# Designing a nanobody against TrfB

The target is a TrfB transcriptional repressor domain-containing protein from Comamonadaceae, possibly just one domain of it. The site is a mostly helical surface, with an exposed tryptophan and tyrosine near a lysine.

Target sequence: MKLGPLDPGEFAALHLIAVRIGRLSEARIAAARLVIQEGKTYKYAAELHHVTAQAVWNTVARMNALLSAYREAKTLEAAEAGTRPKRGQPRPRSAQKKPALHEERRANS

Starting nanobody: DVQLVESGGGLVQPGGSLRLSCAASESIAGIDMMAWYRQGPGEQRELVAVIDSEGDTDYADSVKGRFTISRDNAKNMVYLLMSNLRPEDTAVYYCNRDPRGPWGQGTQVTVSS

Predicted starting complex, target first:
Amino acid sequence: MKLGPLDPGEFAALHLIAVRIGRLSEARIAAARLVIQEGKTYKYAAELHHVTAQAVWNTVARMNALLSAYREAKTLEAAEAGTRPKRGQPRPRSAQKKPALHEERRANS
Amino acid sequence: DVQLVESGGGLVQPGGSLRLSCAASESIAGIDMMAWYRQGPGEQRELVAVIDSEGDTDYADSVKGRFTISRDNAKNMVYLLMSNLRPEDTAVYYCNRDPRGPWGQGTQVTVSS
Repeated sequence: MKLGPLDPGEFAALHLIAVRIGRLSEARIAAARLVIQEGKTYKYAAELHHVTAQAVWNTVARMNALLSAYREAKTLEAAEAGTRPKRGQPRPRSAQKKPALHEERRANS
Repeated sequence: DVQLVESGGGLVQPGGSLRLSCAASESIAGIDMMAWYRQGPGEQRELVAVIDSEGDTDYADSVKGRFTISRDNAKNMVYLLMSNLRPEDTAVYYCNRDPRGPWGQGTQVTVSS
């Protein structure tokens, strides 16, 4: 499976998750970004950001696991909430057409 | 693309030793990081050991002092020497140059109590 480069928005989300949940330092994430997004070696990224190559490897591994969990969560959320409307189409105006409530009031009268 | 083939797995008694091999289809001299992973029944794949191009290593806490990763650039081989094996070391073991994959078939290690 090939991972990367990711879309900038997805990488931004992964970055946030890596900090908040992964407890990864900015230096480690910046080094991992060079590997994931730019295809640099672990040694190059490690030297540039003053971390060990093992730390970069571990960071890439942890970010990959977080990305997999993030993508799975997004898929589950979409399945539970239903599909978004097709591109270019406005949402149907179903909420303002609550004739059931309006009809109920009319039936009382 | 570098292809990695794991071998050397088998059935071993608790307390025994086993050496796994990882053969590369291309020179590993230019590969800056190599690793062994394992996946036990019903478990997620986990990092066991890493080695860099200079021979520096790191290990999972669960295997420290029992497992040794090494690389032989002349033979295009990476090894995992496993000593004092326990039933919980039972897993498919994978060799890898990138934690994101791709993953080979692995080699099965079974430690029967």

All structures and affinity changes here are computer predictions, with nothing measured. Numbering runs sequentially along each chain, without an antibody scheme, and residues belong to the binder unless marked as the target's. Each variant is built on, and compared with, the best design so far.

## The lysine and the aromatic patch

Q: Glu54 in CDR2 forms a salt bridge with target Lys43, while Gly101 in CDR3 grazes target Met1. What does E54D/G101Q do?

A: Predicted affinity increases, and both replacements are carried forward. Asp54 keeps the bridge, Asp56 gains one to the same lysine, and Gln101 packs against target Leu3. Either better charge pairing or the added packing could be responsible.

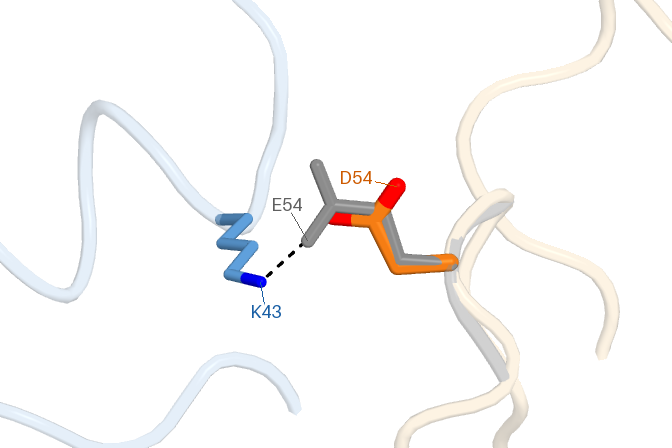
E54D beside target Lys43, with the old binder overlaid on the new pose; close-ups show old side chains gray, new ones orange and target residues blue. Only one of the repeated predictions is pictured each time, with dashes for its possible hydrogen bonds; the description keeps to bonds found in a majority of the models.

Q: Asp32 in CDR1 rests against target Thr41 and Tyr42, hydrogen-bonding to the latter's backbone. Pro99 in CDR3 lies against target Trp57, Val60 and Ala61. How does D32S/P99M fare?

A: Predicted affinity decreases sharply, and no reliable complex emerges. Serine may be too short for the hydrogen bond, and methionine lacks proline's compact, rigid ring.

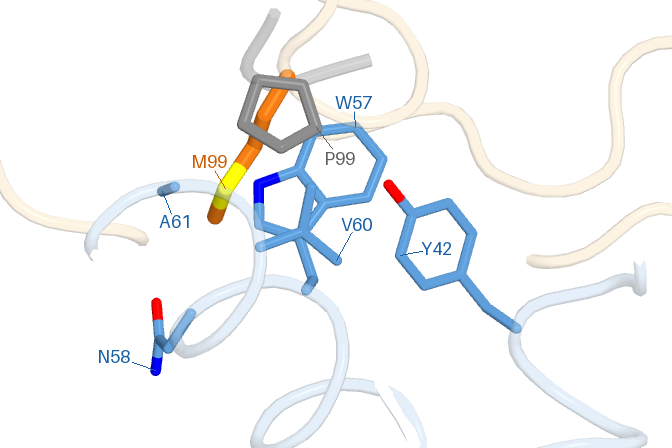
P99M overlaid on the earlier pose, near target Trp57, Val60 and Ala61.

Q: Asp52 in CDR2 also pairs with target Lys43. Asp98 in CDR3 touches target Leu3 and hydrogen-bonds to target Tyr42. What follows from D52Q/D98I?

A: A large decrease in predicted affinity, with the binder's placement uncertain. Glutamine cannot form a salt bridge, nor isoleucine a side-chain hydrogen bond, so either loss could matter.

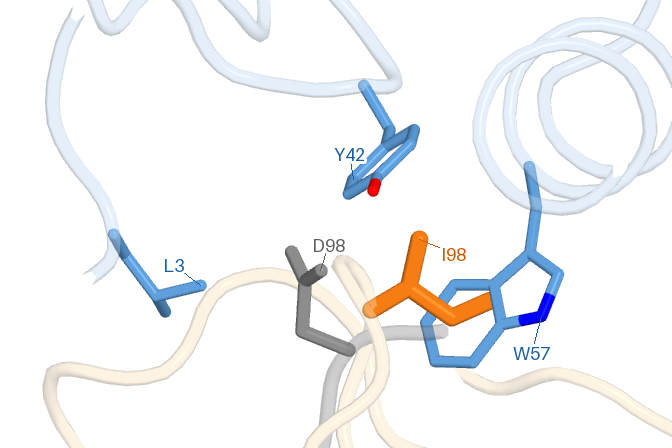
D98I overlaid on the earlier pose, near target Leu3, Tyr42 and Trp57.

Q: D32V/D52N replaces the aspartates facing target Tyr42 and Lys43, respectively. What happens?

A: Predicted affinity decreases steeply, leaving no trustworthy pose. Asparagine keeps aspartate's shape without its charge, and valine is nonpolar, so the pair probably suits this polar edge poorly.

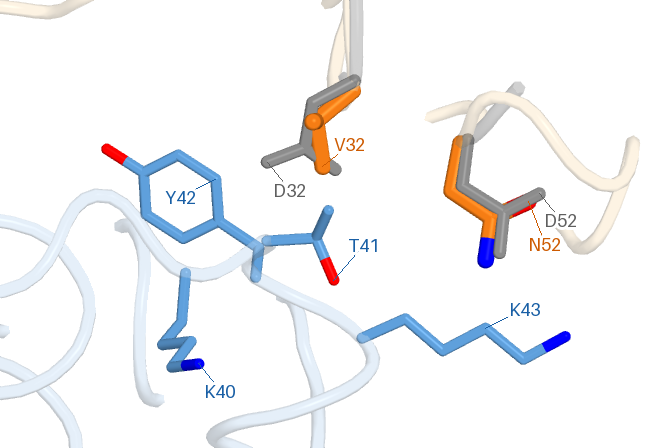
D32V/D52N overlaid on the earlier pose, near target Thr41, Tyr42 and Lys43.

Q: Asp54 bridges to target Lys43, and Asn96 in CDR3 just brushes target Trp57. What about D54Q/N96Y?

A: Predicted affinity decreases. Tyr96 packs against the tryptophan, but the new glutamine hardly reaches the lysine. The extra aromatic contact apparently fails to offset the lost charge, though tyrosine may carry its own cost.

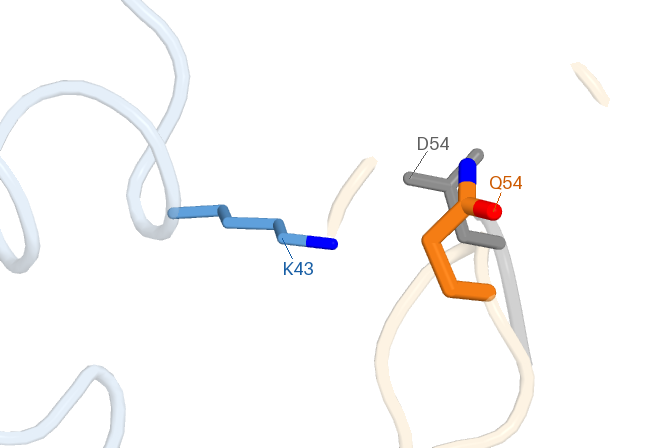
D54Q beside target Lys43.

Q: Met33 in CDR1 nestles among target Tyr42, Ala53 and Trp57, while Asp54 pairs with target Lys43. How does M33W/D54Y compare?

A: Predicted affinity decreases greatly, and the complex cannot be modelled with confidence. Tryptophan may crowd a space that flexible methionine fits, while tyrosine removes a charge.

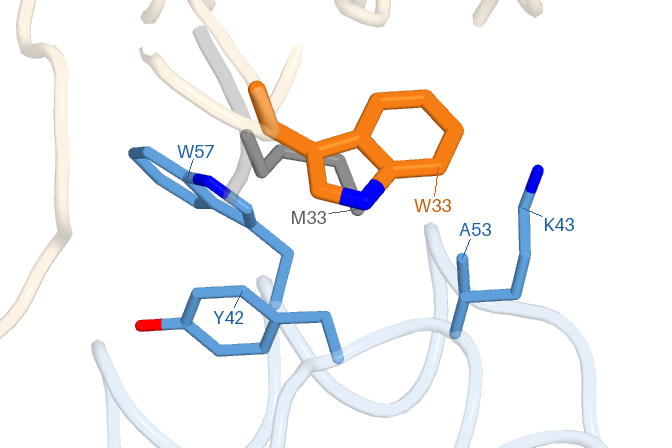
M33W among target Tyr42, Ala53 and Trp57.

Q: Asp32 meets the backbone of target Tyr42, and Ala35 in CDR1 sits against target Trp57. What is the effect of D32F/A35F?

A: The decrease in predicted affinity is large, with no dependable pose. Phenylalanine's side chain offers no hydrogen bond at 32 and may be too bulky at 35.

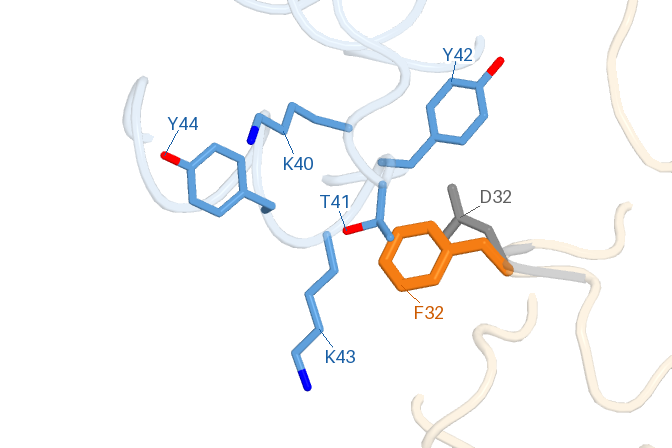
D32F overlaid on the earlier pose, near target Thr41, Tyr42 and Lys43.

Q: A35H/D58S changes that alanine beside target Trp57, along with a CDR2 aspartate touching target Gln54. What results?

A: Predicted affinity decreases sharply, and the binding arrangement is unresolved. Histidine could crowd the tryptophan, while serine offers less reach and no charge.

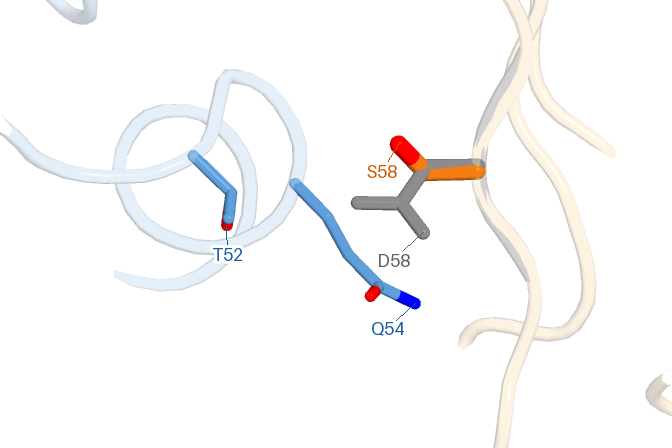
D58S overlaid on the earlier pose, near target Thr52 and Gln54.

Q: With Asp32 bonded to target Tyr42 and Asp54 to target Lys43, how does D32L/D54Y perform?

A: Again predicted affinity decreases steeply, without a convincing complex. Larger, uncharged side chains probably cannot stand in for these polar interactions.

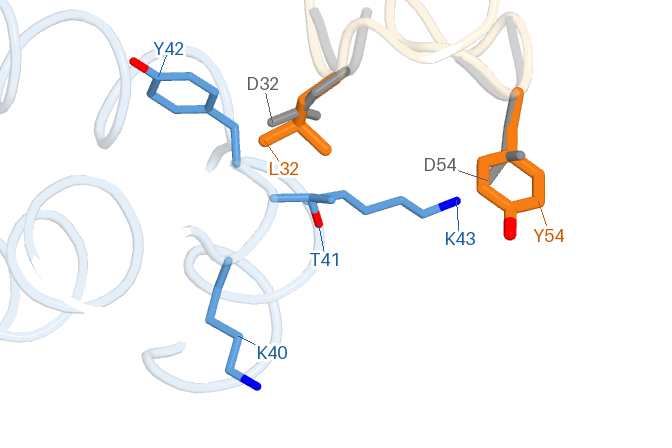
D32L/D54Y overlaid on the earlier pose, near target Thr41, Tyr42 and Lys43.

## CDR3 and the edges of CDR2

Q: Asp54 pairs with target Lys43, and Pro99 covers target Trp57, Val60 and Ala61. What does D54N/P99Y bring?

A: It brings a large decrease in predicted affinity and no credible pose. The missing charge may contribute, as may a large ring in proline's small space.

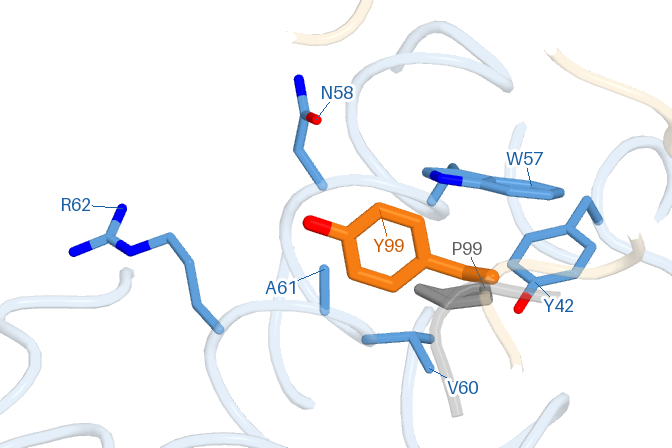
P99Y overlaid on the earlier pose, near target Trp57, Val60 and Ala61.

Q: Asp54 bridges to target Lys43, while Tyr59 in CDR2 only skims target Gln54. What about D54E/Y59M?

A: Predicted affinity is essentially unchanged, and the variant is not adopted. Glu54 keeps the bridge, Met59 makes no lasting target contact, and Arg100 picks up target Ile36. This suggests that charge matters more than length at 54.

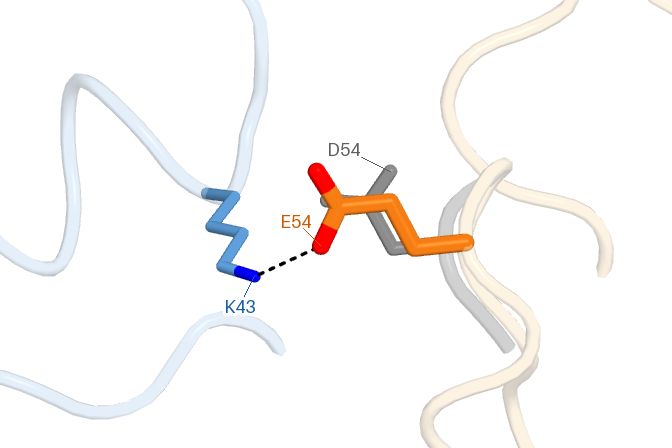
D54E beside target Lys43.

Q: Arg97 in CDR3 lightly touches target Leu3 and Trp57, and Pro99 packs against that tryptophan. How does R97V/P99R fare?

A: Predicted affinity decreases greatly, and the pose is unreliable. Arginine at 99 puts charge against a largely nonpolar patch, and either replacement could reshape the loop.

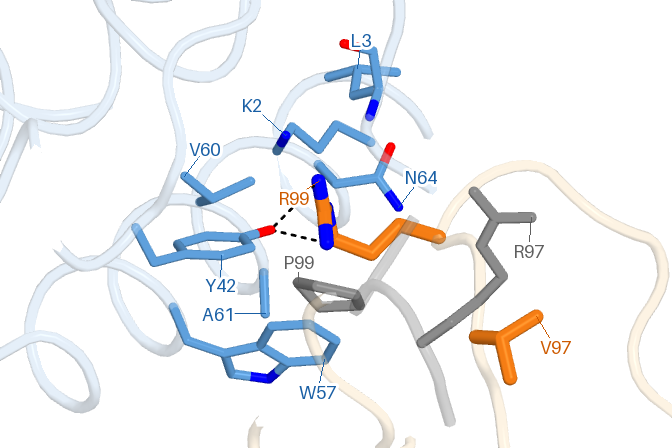
R97V/P99R near target Leu3, Trp57, Val60 and Ala61.

Q: D32T/P99S puts small hydroxyl-bearing residues where Asp32 meets target Tyr42 and Pro99 meets target Trp57. What is the outcome?

A: A steep decrease in predicted affinity, with no firm placement. Bulk is an unlikely culprit here, which points toward the loss of the carboxylate, the proline ring or both.

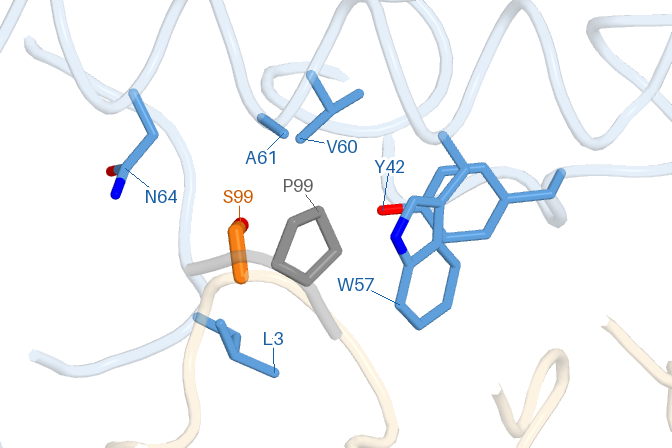
P99S overlaid on the earlier pose, near target Trp57, Val60 and Ala61.

Q: Asp58 touches target Gln54, and Gln101 touches target Leu3. What does D58E/Q101Y do?

A: Predicted affinity increases, making this the best design so far. Glu58 packs against target Thr52, Ala53 and Gln54 and hydrogen-bonds to the backbone of the last two. Its extra length probably brings the carboxylate to the start of a helix, where free backbone NH groups welcome negative charge. Tyr101 stays against target Leu3, and framework Asp1 gains packing and a backbone hydrogen bond with target Met1. Neither replacement can be credited alone.

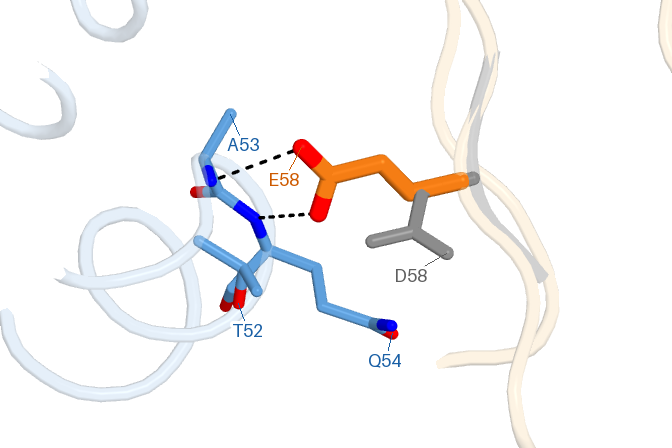
D58E beside target Thr52, Ala53 and Gln54.

Q: Asp54 pairs with target Lys43, and Arg100 in CDR3 lies along target Leu3, Val60 and Asn64. What follows from D54L/R100G?

A: Predicted affinity decreases sharply. Leu54 has no stable target contact, and Gly100 merely grazes target Asn64. Asp98 gains target Lys2, but Asp1 lets go of target Met1 and Asp32 stops packing on target Tyr42. Losing both a charge pair and arginine's long packing surface likely explains this.

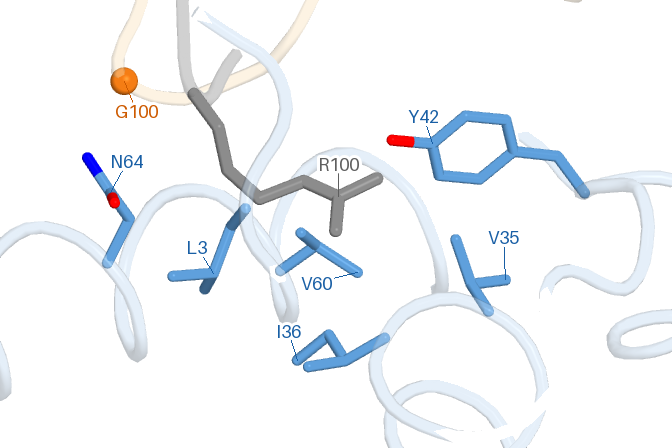
R100G near target Leu3, Val60 and Asn64.

Q: Arg100 spans target Leu3, Val60 and Asn64, with Tyr101 also on that leucine. How does R100T/Y101F compare?

A: Predicted affinity decreases. Thr100 touches target Leu3 and Asn64 and hydrogen-bonds to the leucine's backbone, but misses target Val60. Phe101 shifts to target Met1 and Lys2. Asp98 gains target Lys2 and Pro99 gains target Tyr42, while Asp1's contacts and Asp32's packing on that tyrosine disappear. The rearranged contacts seem a poorer fit overall.

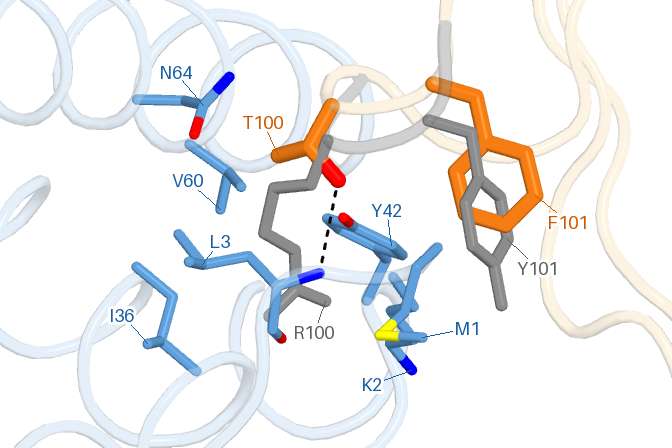
R100T/Y101F near target Met1, Lys2, Leu3, Val60 and Asn64.

## Around the target's tryptophan helix

Q: Ala35 adjoins target Trp57, and Glu58 bonds to the backbone of target Ala53 and Gln54. What does A35F/E58Y change?

A: Predicted affinity decreases by a wide margin. Tyr58 touches only target Gln54, without the backbone bonds. Phe35 packs against target Trp57, but Met33 loses its contact with that ring and framework Tyr37 its hydrogen bond to it, suggesting that the added bulk displaces its neighbours.

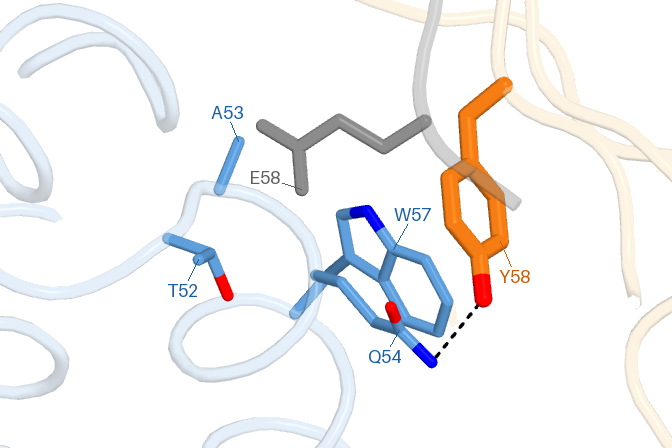
E58Y near target Thr52, Ala53, Gln54 and Trp57.

Q: Asp32 and Glu58 both bond to the target's backbone, at Tyr42 and at Ala53 and Gln54, respectively. What happens with D32H/E58Q?

A: There is a large decrease in predicted affinity, and no pose is well supported. Both new residues can hydrogen-bond, so negative charge or precise geometry may be what is missing.

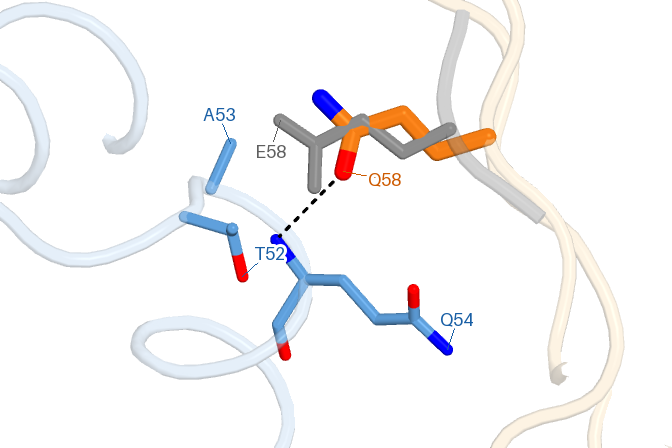
E58Q beside target Thr52, Ala53 and Gln54.

Q: Tyr59 scarcely contacts target Gln54, whereas Pro99 packs against target Trp57, Val60 and Ala61. What comes of Y59L/P99G?

A: Predicted affinity decreases steeply, with the complex left uncertain. Position 59 appeared to tolerate methionine, so the likelier cause is glycine, which removes packing and loosens the loop.

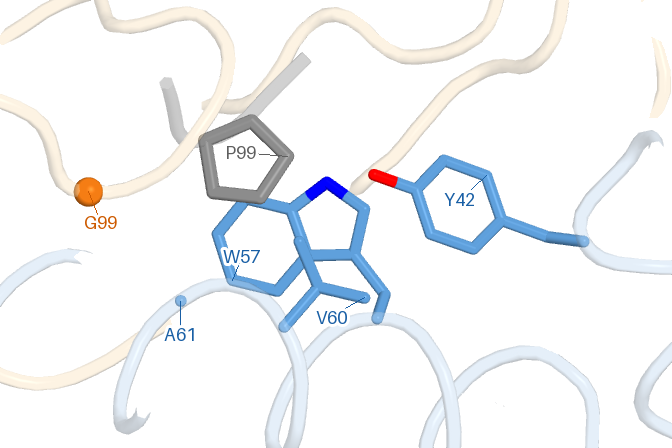
P99G near target Trp57, Val60 and Ala61.

## What the target wants from a binder

The best design overall is the D58E/Q101Y variant. It differs from the start by E54D/D58E/G101Y and has much higher predicted affinity, with a confidently modelled interface.

Final nanobody: DVQLVESGGGLVQPGGSLRLSCAASESIAGIDMMAWYRQGPGEQRELVAVIDSDGDTEYADSVKGRFTISRDNAKNMVYLLMSNLRPEDTAVYYCNRDPRYPWGQGTQVTVSS

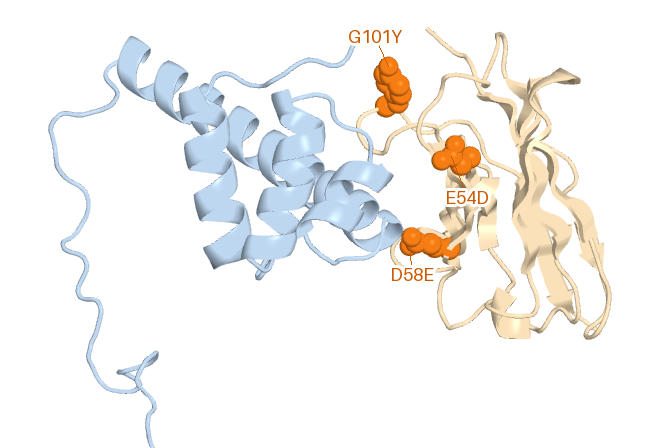
The final complex, with the target pale blue, the binder pale orange and side chains that differ from the start as orange spheres.

Because replacements came in pairs, preferences at single positions are inferences. The predictions favor acidic side chains around target Lys43: Asp52, Asp56, and either aspartate or glutamate at 54. They also favor Asp32 and Glu58 against the target's backbone, and Asp98 at target Tyr42.

Around target Trp57, they favor a close fit from flexible Met33, small Ala35, hydrogen-bonding Tyr37, nonpolar Leu47 and rigid Pro99. Near target Leu3, long Arg100 and aromatic Tyr101 provide packing, while position 59 seems peripheral.

The changes to avoid are neutralizing the acidic positions, enlarging 33 or 35, shortening Arg100 and replacing Pro99. Every variant containing one of these has lower predicted affinity.